# Designing a minibinder for a Caldimicrobium enzyme

The target is 2-C-methyl-D-erythritol 2,4-cyclodiphosphate synthase from Caldimicrobium, possibly a single domain of it.

Target sequence: MEKRLSFALSFDIHPLVEGRRFILGGVEIPFALGLLGHSDGDVLLHALTDAILSAGGFPDIGSLFPDQDPQYKNKESSFFVEKALELIHEKGLRVYQADLTVILDKPKIAPYYGEIKQKIAQILRISEESISLKARTTEGLIFQSERPGVIALALVVLEKF

Starting binder, 83 residues: MKSKSEKLYEEAEKELKELIEKAEESSESANEIATKVFAKIAEKYGYPVDKIPVRTDTKNKKLRLKLLIIFLEALIKILEKRQ

Predicted structure:
Amino acid sequence: MEKRLSFALSFDIHPLVEGRRFILGGVEIPFALGLLGHSDGDVLLHALTDAILSAGGFPDIGSLFPDQDPQYKNKESSFFVEKALELIHEKGLRVYQADLTVILDKPKIAPYYGEIKQKIAQILRISEESISLKARTTEGLIFQSERPGVIALALVVLEKF
Amino acid sequence: MKSKSEKLYEEAEKELKELIEKAEESSESANEIATKVFAKIAEKYGYPVDKIPVRTDTKNKKLRLKLLIIFLEALIKILEKRQ
């Protein structure tokens, strides 16, 4: 029996800056720095949005939601995920599974894994068991610059429904 | 003794590492390389892959490919779960 997968891998990088909140996966985490972006800067939801769009055959998040469009200024990034879900649902596709990795040195996000998984499951309307979330440090090997940042990687599998 | 999935991961990881070391000389994009490696994994488990787009703000092909190694374990785990 032939099985078909629609899946995509996406990643994104946002710098850490002063004067911004640190919002990851829709959860605010106390920290001195936050993620730079036109929206709320949530690099994990951006990577998730792009993976969903890509697996469904749609243009990327920047093409659909341009930074210069003022209606997206300071927008909660869950909005972009919800729009991506609407698009794939019109094609009869839904999220089956998401595997998410965050690469950062600080802050530690392990205490927030439960909150983040629960929030993303709520946004995606899937079981928390279909979401894997892990954090890794850079090991000093990825950012060879003066500005720290956070990388988010999203692997999304879609299924027909 | 190494499982089928562990052997597959090691083979894919080795291939990606070799491609990372040669990334400046390769005419293939990071997406083309990722598609080849991940498609082999998916087909081994009976799931043909339509595409694997790699999207990033960085232009560094080598960094893109190093990040894809992080996803290899996750992809294999997801595909095993669907068995």
């Amino acid at each position: 029996m032939e099985k078909r997968l629609s899946f995509a891998l996406s990643f994104d990088i946002h710098p850490l800056v002063e004067g911004r909140r640190f919002i990851l996966g829709g959860v605010e985490i106390p920290f001195a720095l936050g993620l730079l972006g036109h929206s709320d800067g949530d690099v994990l939801l951006h990577a998730l949005t792009d993976a969903i769009l890509s697996a469904g055959g749609f243009p990327d998040i920047g093409s659909l939601f341009p930074d210069q469009d003022p209606q997206y200024k300071n927008k909660e990034s869950s909005f972009f995920v919800e729009k991506a879900l609407e698009l794939i649902h019109e094609k009869g596709l839904r999220v089956y599974q998401a595997d998410l990795t965050v690469i950062l040195d600080k802050p530690k996000i392990a205490p927030y894994y439960g909150e983040i998984k629960q929030k993303i499951a709520q946004i995606l309307r899937i079981s928390e068991e279909s979401i894997s979330l892990k954090a890794r440090t850079t090991e000093g090997l990825i950012f060879q610059s003066e500005r720290p940042g956070v990388i988010a990687l999203a692997l999304v599998v879609l299924e027909k429904f | 003794m190494k499982s089928k999935s562990e052997k597959l991961y090691e083979e894919a990881e080795k291939e990606l590492k070799e491609l990372i070391e040669k990334a400046e000389e390769s005419s293939e994009s990071a997406n083309e390389i990722a598609t080849k490696v991940f498609a082999k994994i998916a087909e081994k488990y009976g799931y043909p892959v339509d595409k694997i787009p790699v999207r990033t703000d960085t232009k560094n092909k080598k960094l893109r490919l190093k990040l894809l190694i992080i996803f290899l374990e996750a992809l294999i785990k997801i595909l095993e779960k669907r068995q």

The site covers a sheet face, including the target's Leu5–Phe11 strand, Asp99, Leu153 and Leu155, with neighbouring loops and helices. All structures and binding outcomes here are computational predictions, not measurements.

Each mutant is made from and compared with the best design so far, called the reference. The first reference is the starting binder, which has no reliably modelled pose.

## Mutant 1

Would Leu75→Ala hurt how the binder sticks to the target?

Prediction: Yes, it is expected to hurt. This replacement trims a hydrophobic side chain in the binder's third helix. Neither version docks convincingly, so contacts cannot explain the loss.

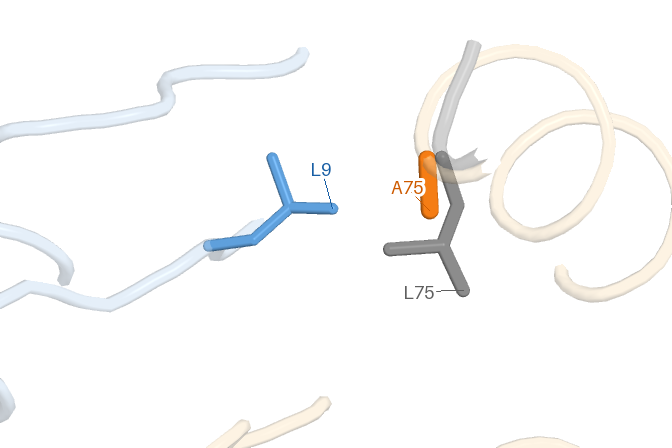
Leu75→Ala near target Leu9, with the old binder laid onto the new pose, the old side chain gray, the new one orange and target residues blue. The close-ups each come from a single predicted structure, whose polar contacts are dashed; the text follows the consensus of the predictions, so the two can differ.

## Mutant 2

How would you characterise the impact of Leu63→Asn on the bound state?

Prediction: The modelled bound state is essentially unaltered. The polar asparagine, also in helix 3, finds no lasting partner on the target. The reference stays.

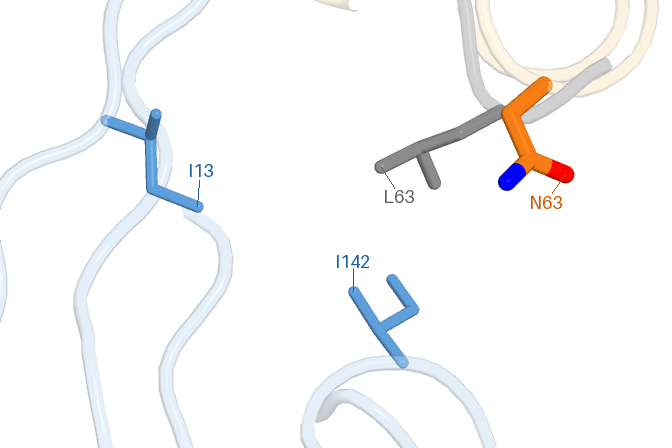
Leu63→Asn with target Ile13 and Ile142.

## Mutant 3

What is the likely effect of Lys51→Arg/Ile78→Val?

Prediction: Likely a gain in binding. Val78, in helix 3, now rests against target Gln97 and Leu155, while Arg51, in the binder's strand, makes no consistent contact. A compact hydrophobic side chain may suit that sheet surface, but neither replacement can be credited alone. Both pass into the new reference.

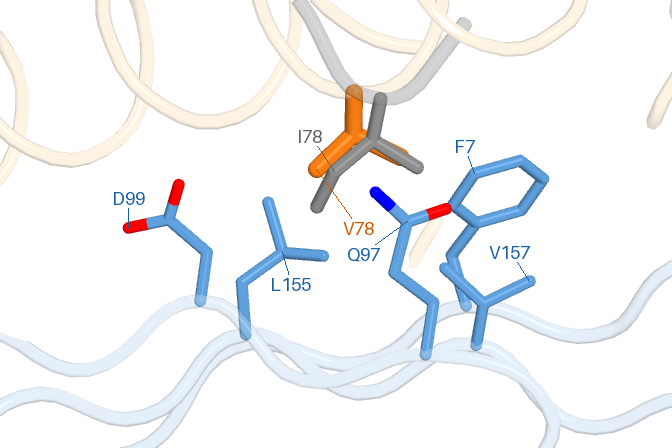
Ile78→Val with target Phe7, Gln97, Asp99, Leu155 and Val157.

## Mutant 4

Could Ile52→Met give the binder a tighter hold?

Prediction: Yes, a tighter hold is expected. Both side chains lie against target Phe7, but flexible methionine may let the strand settle better. Binder Pro48 gains a backbone hydrogen bond with target Leu5, Val49 reaches target Phe7, and Arg51 meets target Gly56, although binder Lys77 loses its hydrogen bond to target Ser132. This mutant becomes the reference.

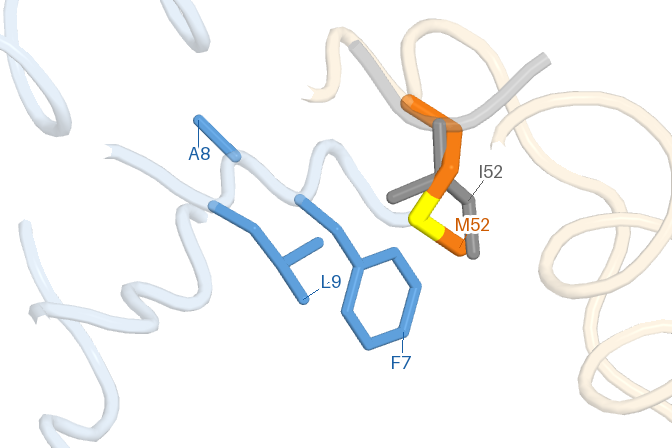
Ile52→Met with target Phe7, Ala8 and Leu9.

## Mutant 5

Would Thr58→Leu/Ala74→Lys strengthen the binder's grip?

Prediction: No, the computed grip is much weaker. Loop position 58 touches target Phe11 either way. In helix 3, Ala74 simply lies against target Asp99, whereas lysine forms a salt bridge with it, hydrogen-bonds to target Thr101 and touches Leu155. However, binder Lys77 loses its own bridge to Asp99, and Val49 leaves target Phe7. New contacts can come at the expense of existing ones.

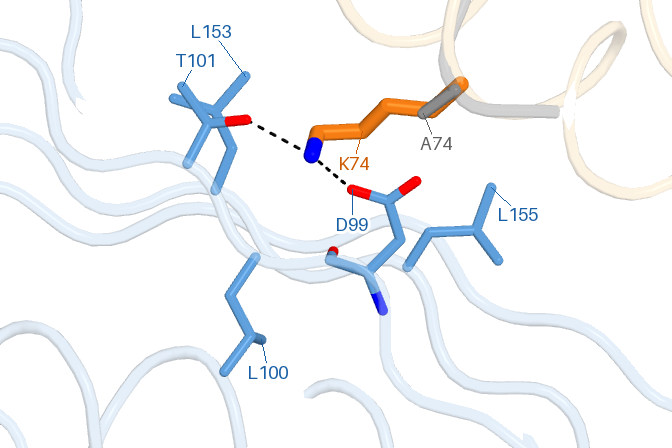
Ala74→Lys with target Asp99, Thr101, Leu153 and Leu155.

## Mutant 6

How does Ser27→Val/Ala74→Lys rate as a modification?

Prediction: Harmful to binding, most likely. Loop position 27 has no stable target contact in either form. Lys74 again engages target Asp99, Thr101 and Leu155, while binder Val49 and Arg51 lose target Phe7 and Gly56, respectively. The long lysine may shift the binder, though it is not tested alone.

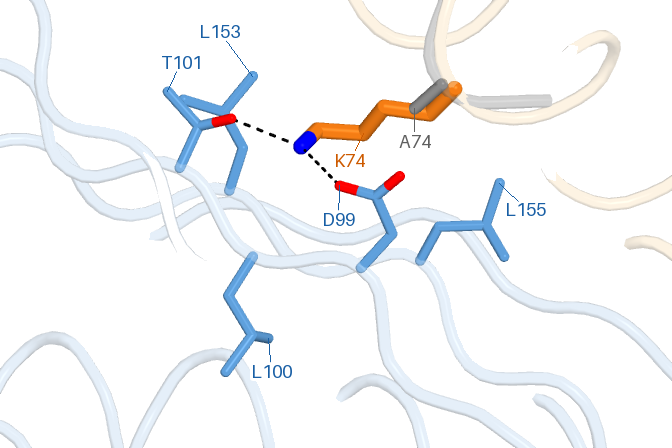
Ala74→Lys with target Asp99, Thr101 and Leu155.

## Mutant 7

Would Arg51→Gln hurt binding?

Prediction: Yes, it is expected to hurt badly. In the reference, Arg51 lies along target Ser6, Gly56 and Gly57 and shares a backbone hydrogen bond with Phe7. Glutamine removes a positive charge near target Lys91, yet the mutant has no dependable pose. Arginine's reach probably matters more than that repulsion.

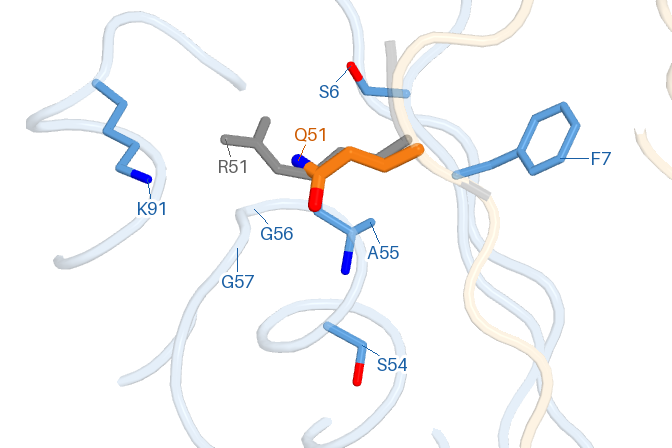
Arg51→Gln with target Ser6, Phe7, Gly56, Gly57 and Lys91.

## Mutant 8

What is the impact of Phe71→Glu/Arg82→Ala on the bound state?

Prediction: The modelled bound state is greatly destabilised. In the reference, Phe71 covers target Leu9, Ser10 and Leu153, and Arg82 leans on target Leu5 and Tyr96. With both helix 3 residues replaced, no clear pose emerges, and their separate effects are unknown.

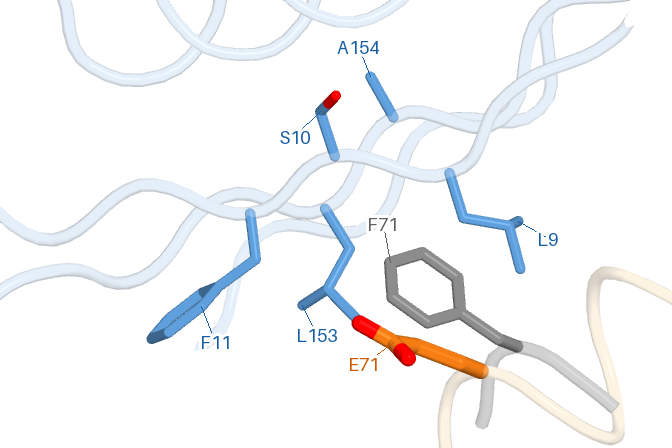
Phe71→Glu with target Leu9, Ser10, Phe11 and Leu153.

## Mutant 9

What is the likely effect of Asp50→Tyr?

Prediction: Likely a large loss in binding. Binder Asp50, just before the strand, forms a salt bridge with target Arg4 and a backbone hydrogen bond with Leu5. Tyrosine only grazes target Arg4, Leu5 and Ser6. The charge pair probably anchors this end of the strand.

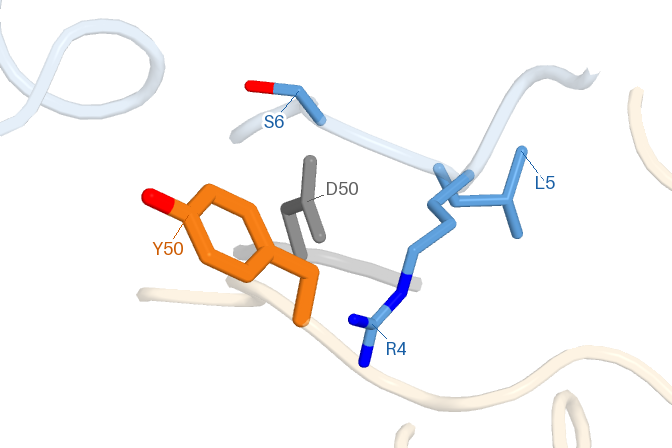
Asp50→Tyr with target Arg4, Leu5 and Ser6.

## Mutant 10

Could Arg55→Thr/Ala74→Lys tighten the hold?

Prediction: No, a far looser hold is expected. Thr55, just past the strand, keeps the backbone hydrogen bond to target Leu9 but lacks arginine's salt bridges to target Asp50 and Asp60. Lys74 bridges to target Asp99 again. Binder Val49, Thr58 and Leu75 lose hydrophobic contacts, and the blame cannot be divided.

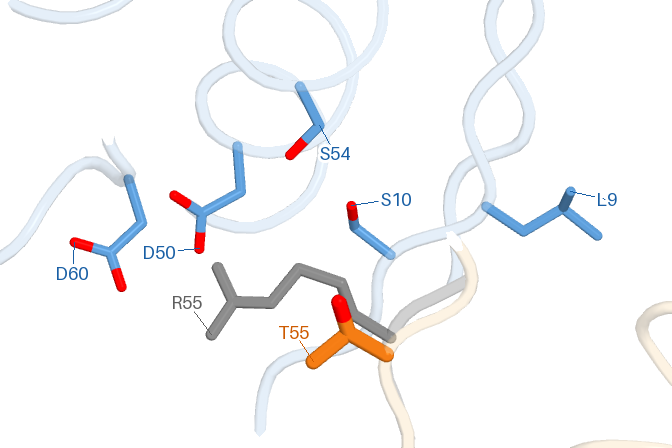
Arg55→Thr with target Leu9, Ser10, Asp50 and Asp60.

## Mutant 11

Would Asp57→Glu strengthen the grip?

Prediction: No, it weakens the modelled grip. Both acids only brush target Phe11 from this loop position, and binder Lys66 gains a contact with target Ile142. The contacts leave the loss unexplained.

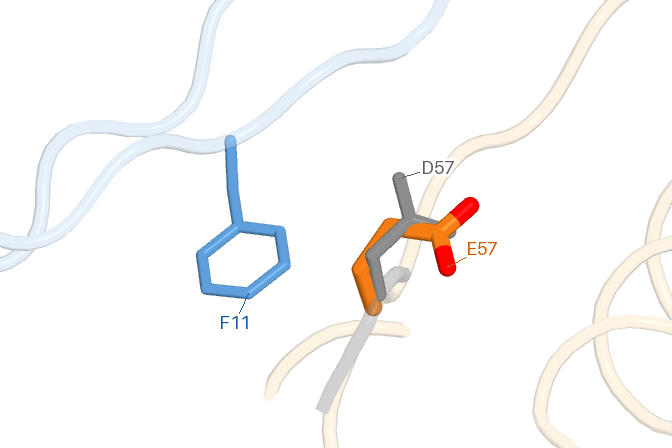
Asp57→Glu with target Phe11.

## Mutant 12

How does Asp57→Ser/Lys81→Met rate?

Prediction: Very harmful, most likely. Ser57 gains a hydrogen bond to target Asp12. In helix 3, Met81 trades lysine's hydrogen bond to the target Glu129 backbone for contact with Gln97. Binder Arg55 and Lys77 lose salt bridges to target Asp60 and Asp99, respectively, which may outweigh the gains.

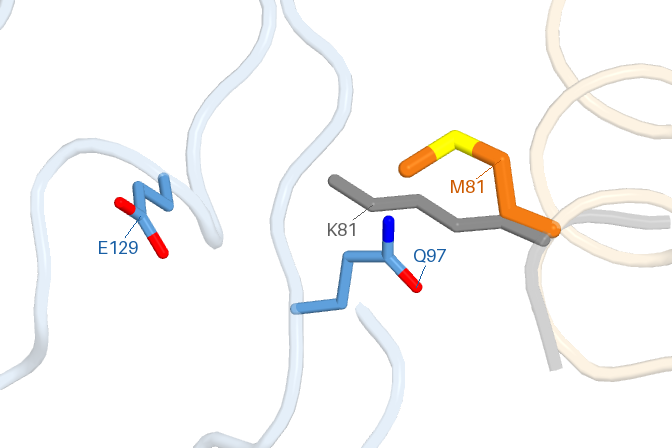
Lys81→Met with target Gln97 and Glu129.

## Mutant 13

Would Met52→Ile/Leu67→Phe/Lys81→Ser hurt binding?

Prediction: Yes, it is expected to hurt. Phe67, in helix 3, adds target Ile103 and Ile151 to leucine's partners, Phe11 and Leu153. But Ser81 loses the bond to target Glu129, and although Ile52 still touches target Phe7, binder Pro48 and Arg51 lose contacts gained with methionine. The extra hydrophobic contact apparently does not compensate.

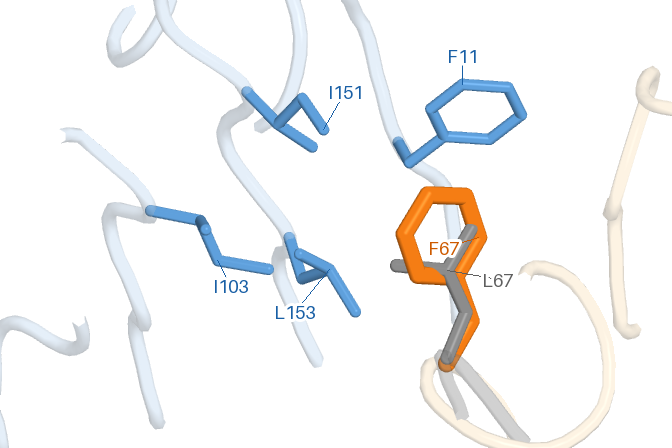
Leu67→Phe with target Phe11, Ile103, Ile151 and Leu153.

## Mutant 14

How would you characterise the impact of Phe71→Lys?

Prediction: The computed bound state is severely destabilised. The ring against target Leu9, Ser10 and Leu153 is gone, and the mutant finds no reliable pose. Lysine's long, positive side chain presumably fits this largely hydrophobic patch poorly.

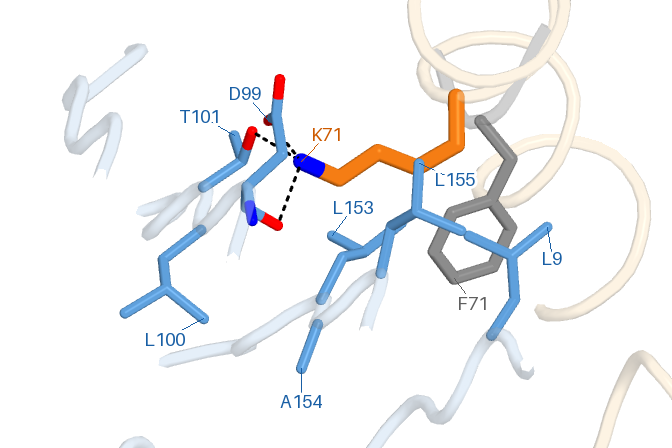
Phe71→Lys with target Leu9, Asp99, Leu153 and Leu155.

## Mutant 15

What is the likely effect of Pro53→Ala/Arg55→Thr/Phe71→Glu?

Prediction: Likely a gain in binding. Unlike proline, Ala53 has a backbone NH, and it adds a hydrogen bond with target Phe7 to the one with Leu9. Thr55 gives up arginine's salt bridges but touches target Ser10 and bonds to the Phe11 backbone. Glu71 still contacts target Leu9 and Leu153, and binder Arg51 gains a backbone bond with target Leu5.

Fuller strand pairing may explain why two replacements from earlier losing mutants work here, though none of the three is isolated. All enter the new reference.

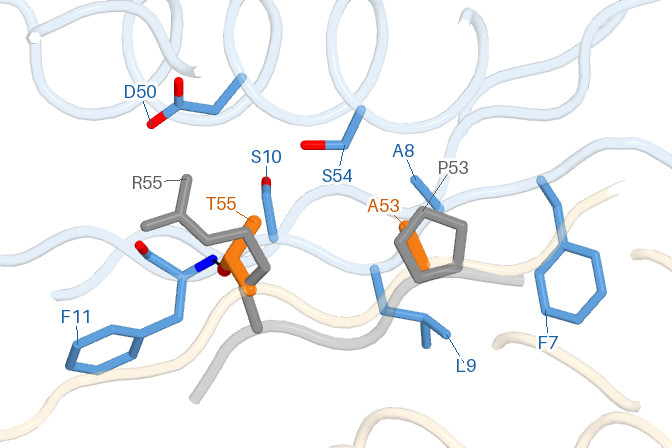
Pro53→Ala and Arg55→Thr with target Phe7, Leu9, Ser10 and Phe11.

## Mutant 16

Could Asp57→Lys/Thr58→Leu/Ala74→Lys give a tighter hold?

Prediction: No, the modelled hold is far looser. Lys57 leaves target Phe11 for a salt bridge with target Asp50, Leu58 reaches target Ile13, and Lys74 again engages target Asp99 and Thr101. Binder Thr55 rearranges its bonds, and Tyr47 loses target Lys3. The contacts do not clearly account for so large a drop.

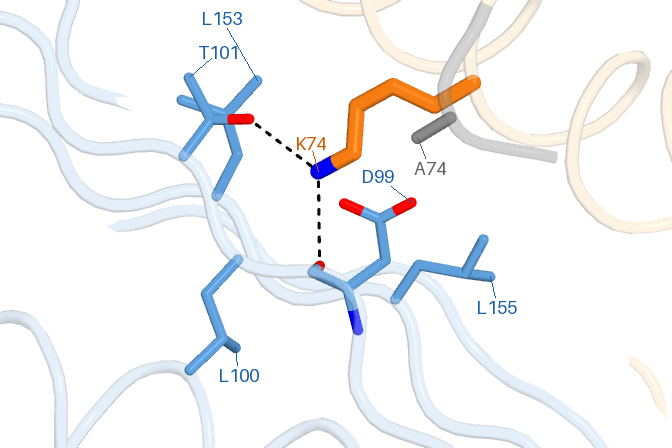
Ala74→Lys with target Asp99, Leu100 and Thr101.

## Mutant 17

Would Asn60→Asp/Lys62→Glu/Leu75→Ala strengthen the grip?

Prediction: No, a much weaker grip is expected. Loop residue Asn60 only skims target Gln144, and neither new acid holds a contact. Ala75 keeps target Phe7 but loses Leu155, while binder Val49 slips off Phe7. Lost hydrophobic bulk is a plausible cause, consistent with mutant 1, though the added charges may contribute.

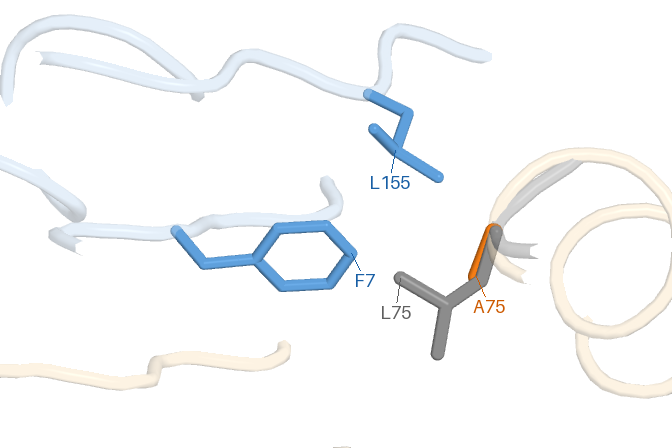
Leu75→Ala with target Phe7 and Leu155.

## What this target wants

The best design is mutant 15, predicted to bind far better than the start, with a confidently modelled interface. It carries Lys51→Arg/Ile52→Met/Pro53→Ala/Arg55→Thr/Phe71→Glu/Ile78→Val.

Final sequence: MKSKSEKLYEEAEKELKELIEKAEESSESANEIATKVFAKIAEKYGYPVDRMAVTTDTKNKKLRLKLLIIELEALIKVLEKRQ

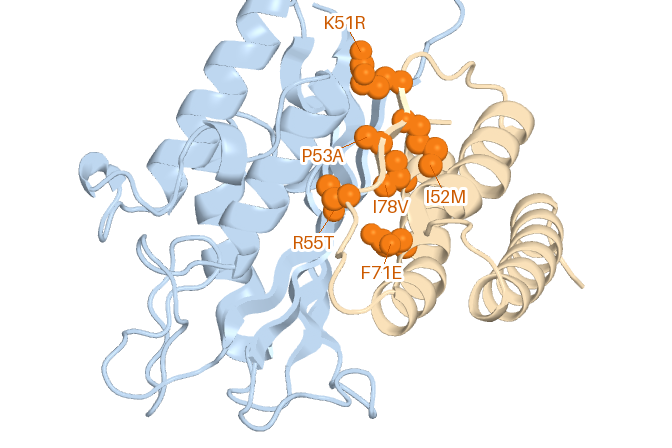
The final complex, with the target pale blue, the binder pale orange and side chains that differ from the start as orange spheres.

The predictions favor a binder segment, residues 48–55, that hydrogen-bonds along the target's Leu5–Phe11 backbone. They prefer aspartate at 50 for target Arg4, arginine at 51, and methionine at 52 against target Phe7. Ala53 and Thr55, introduced together with Glu71, extend the pairing.

On helix 3, the favored design places hydrophobic Leu63, Leu67, Ile70, Leu75 and Val78 over target Phe7, Phe11, Leu153 and Leu155, with a small alanine at 74. Around them, binder Glu73 and Lys77 form salt bridges with target Arg136 and Asp99, respectively, and binder Lys81 bonds to the target Glu129 backbone.

The predictions disfavor tyrosine at binder position 50, glutamine at 51, glutamate at 57, lysine at 71 and alanine at 75. Every mutant with lysine at 74, or without it at 81, also fares worse, though always alongside other replacements. An added salt bridge or a larger side chain is no guarantee of better predicted binding.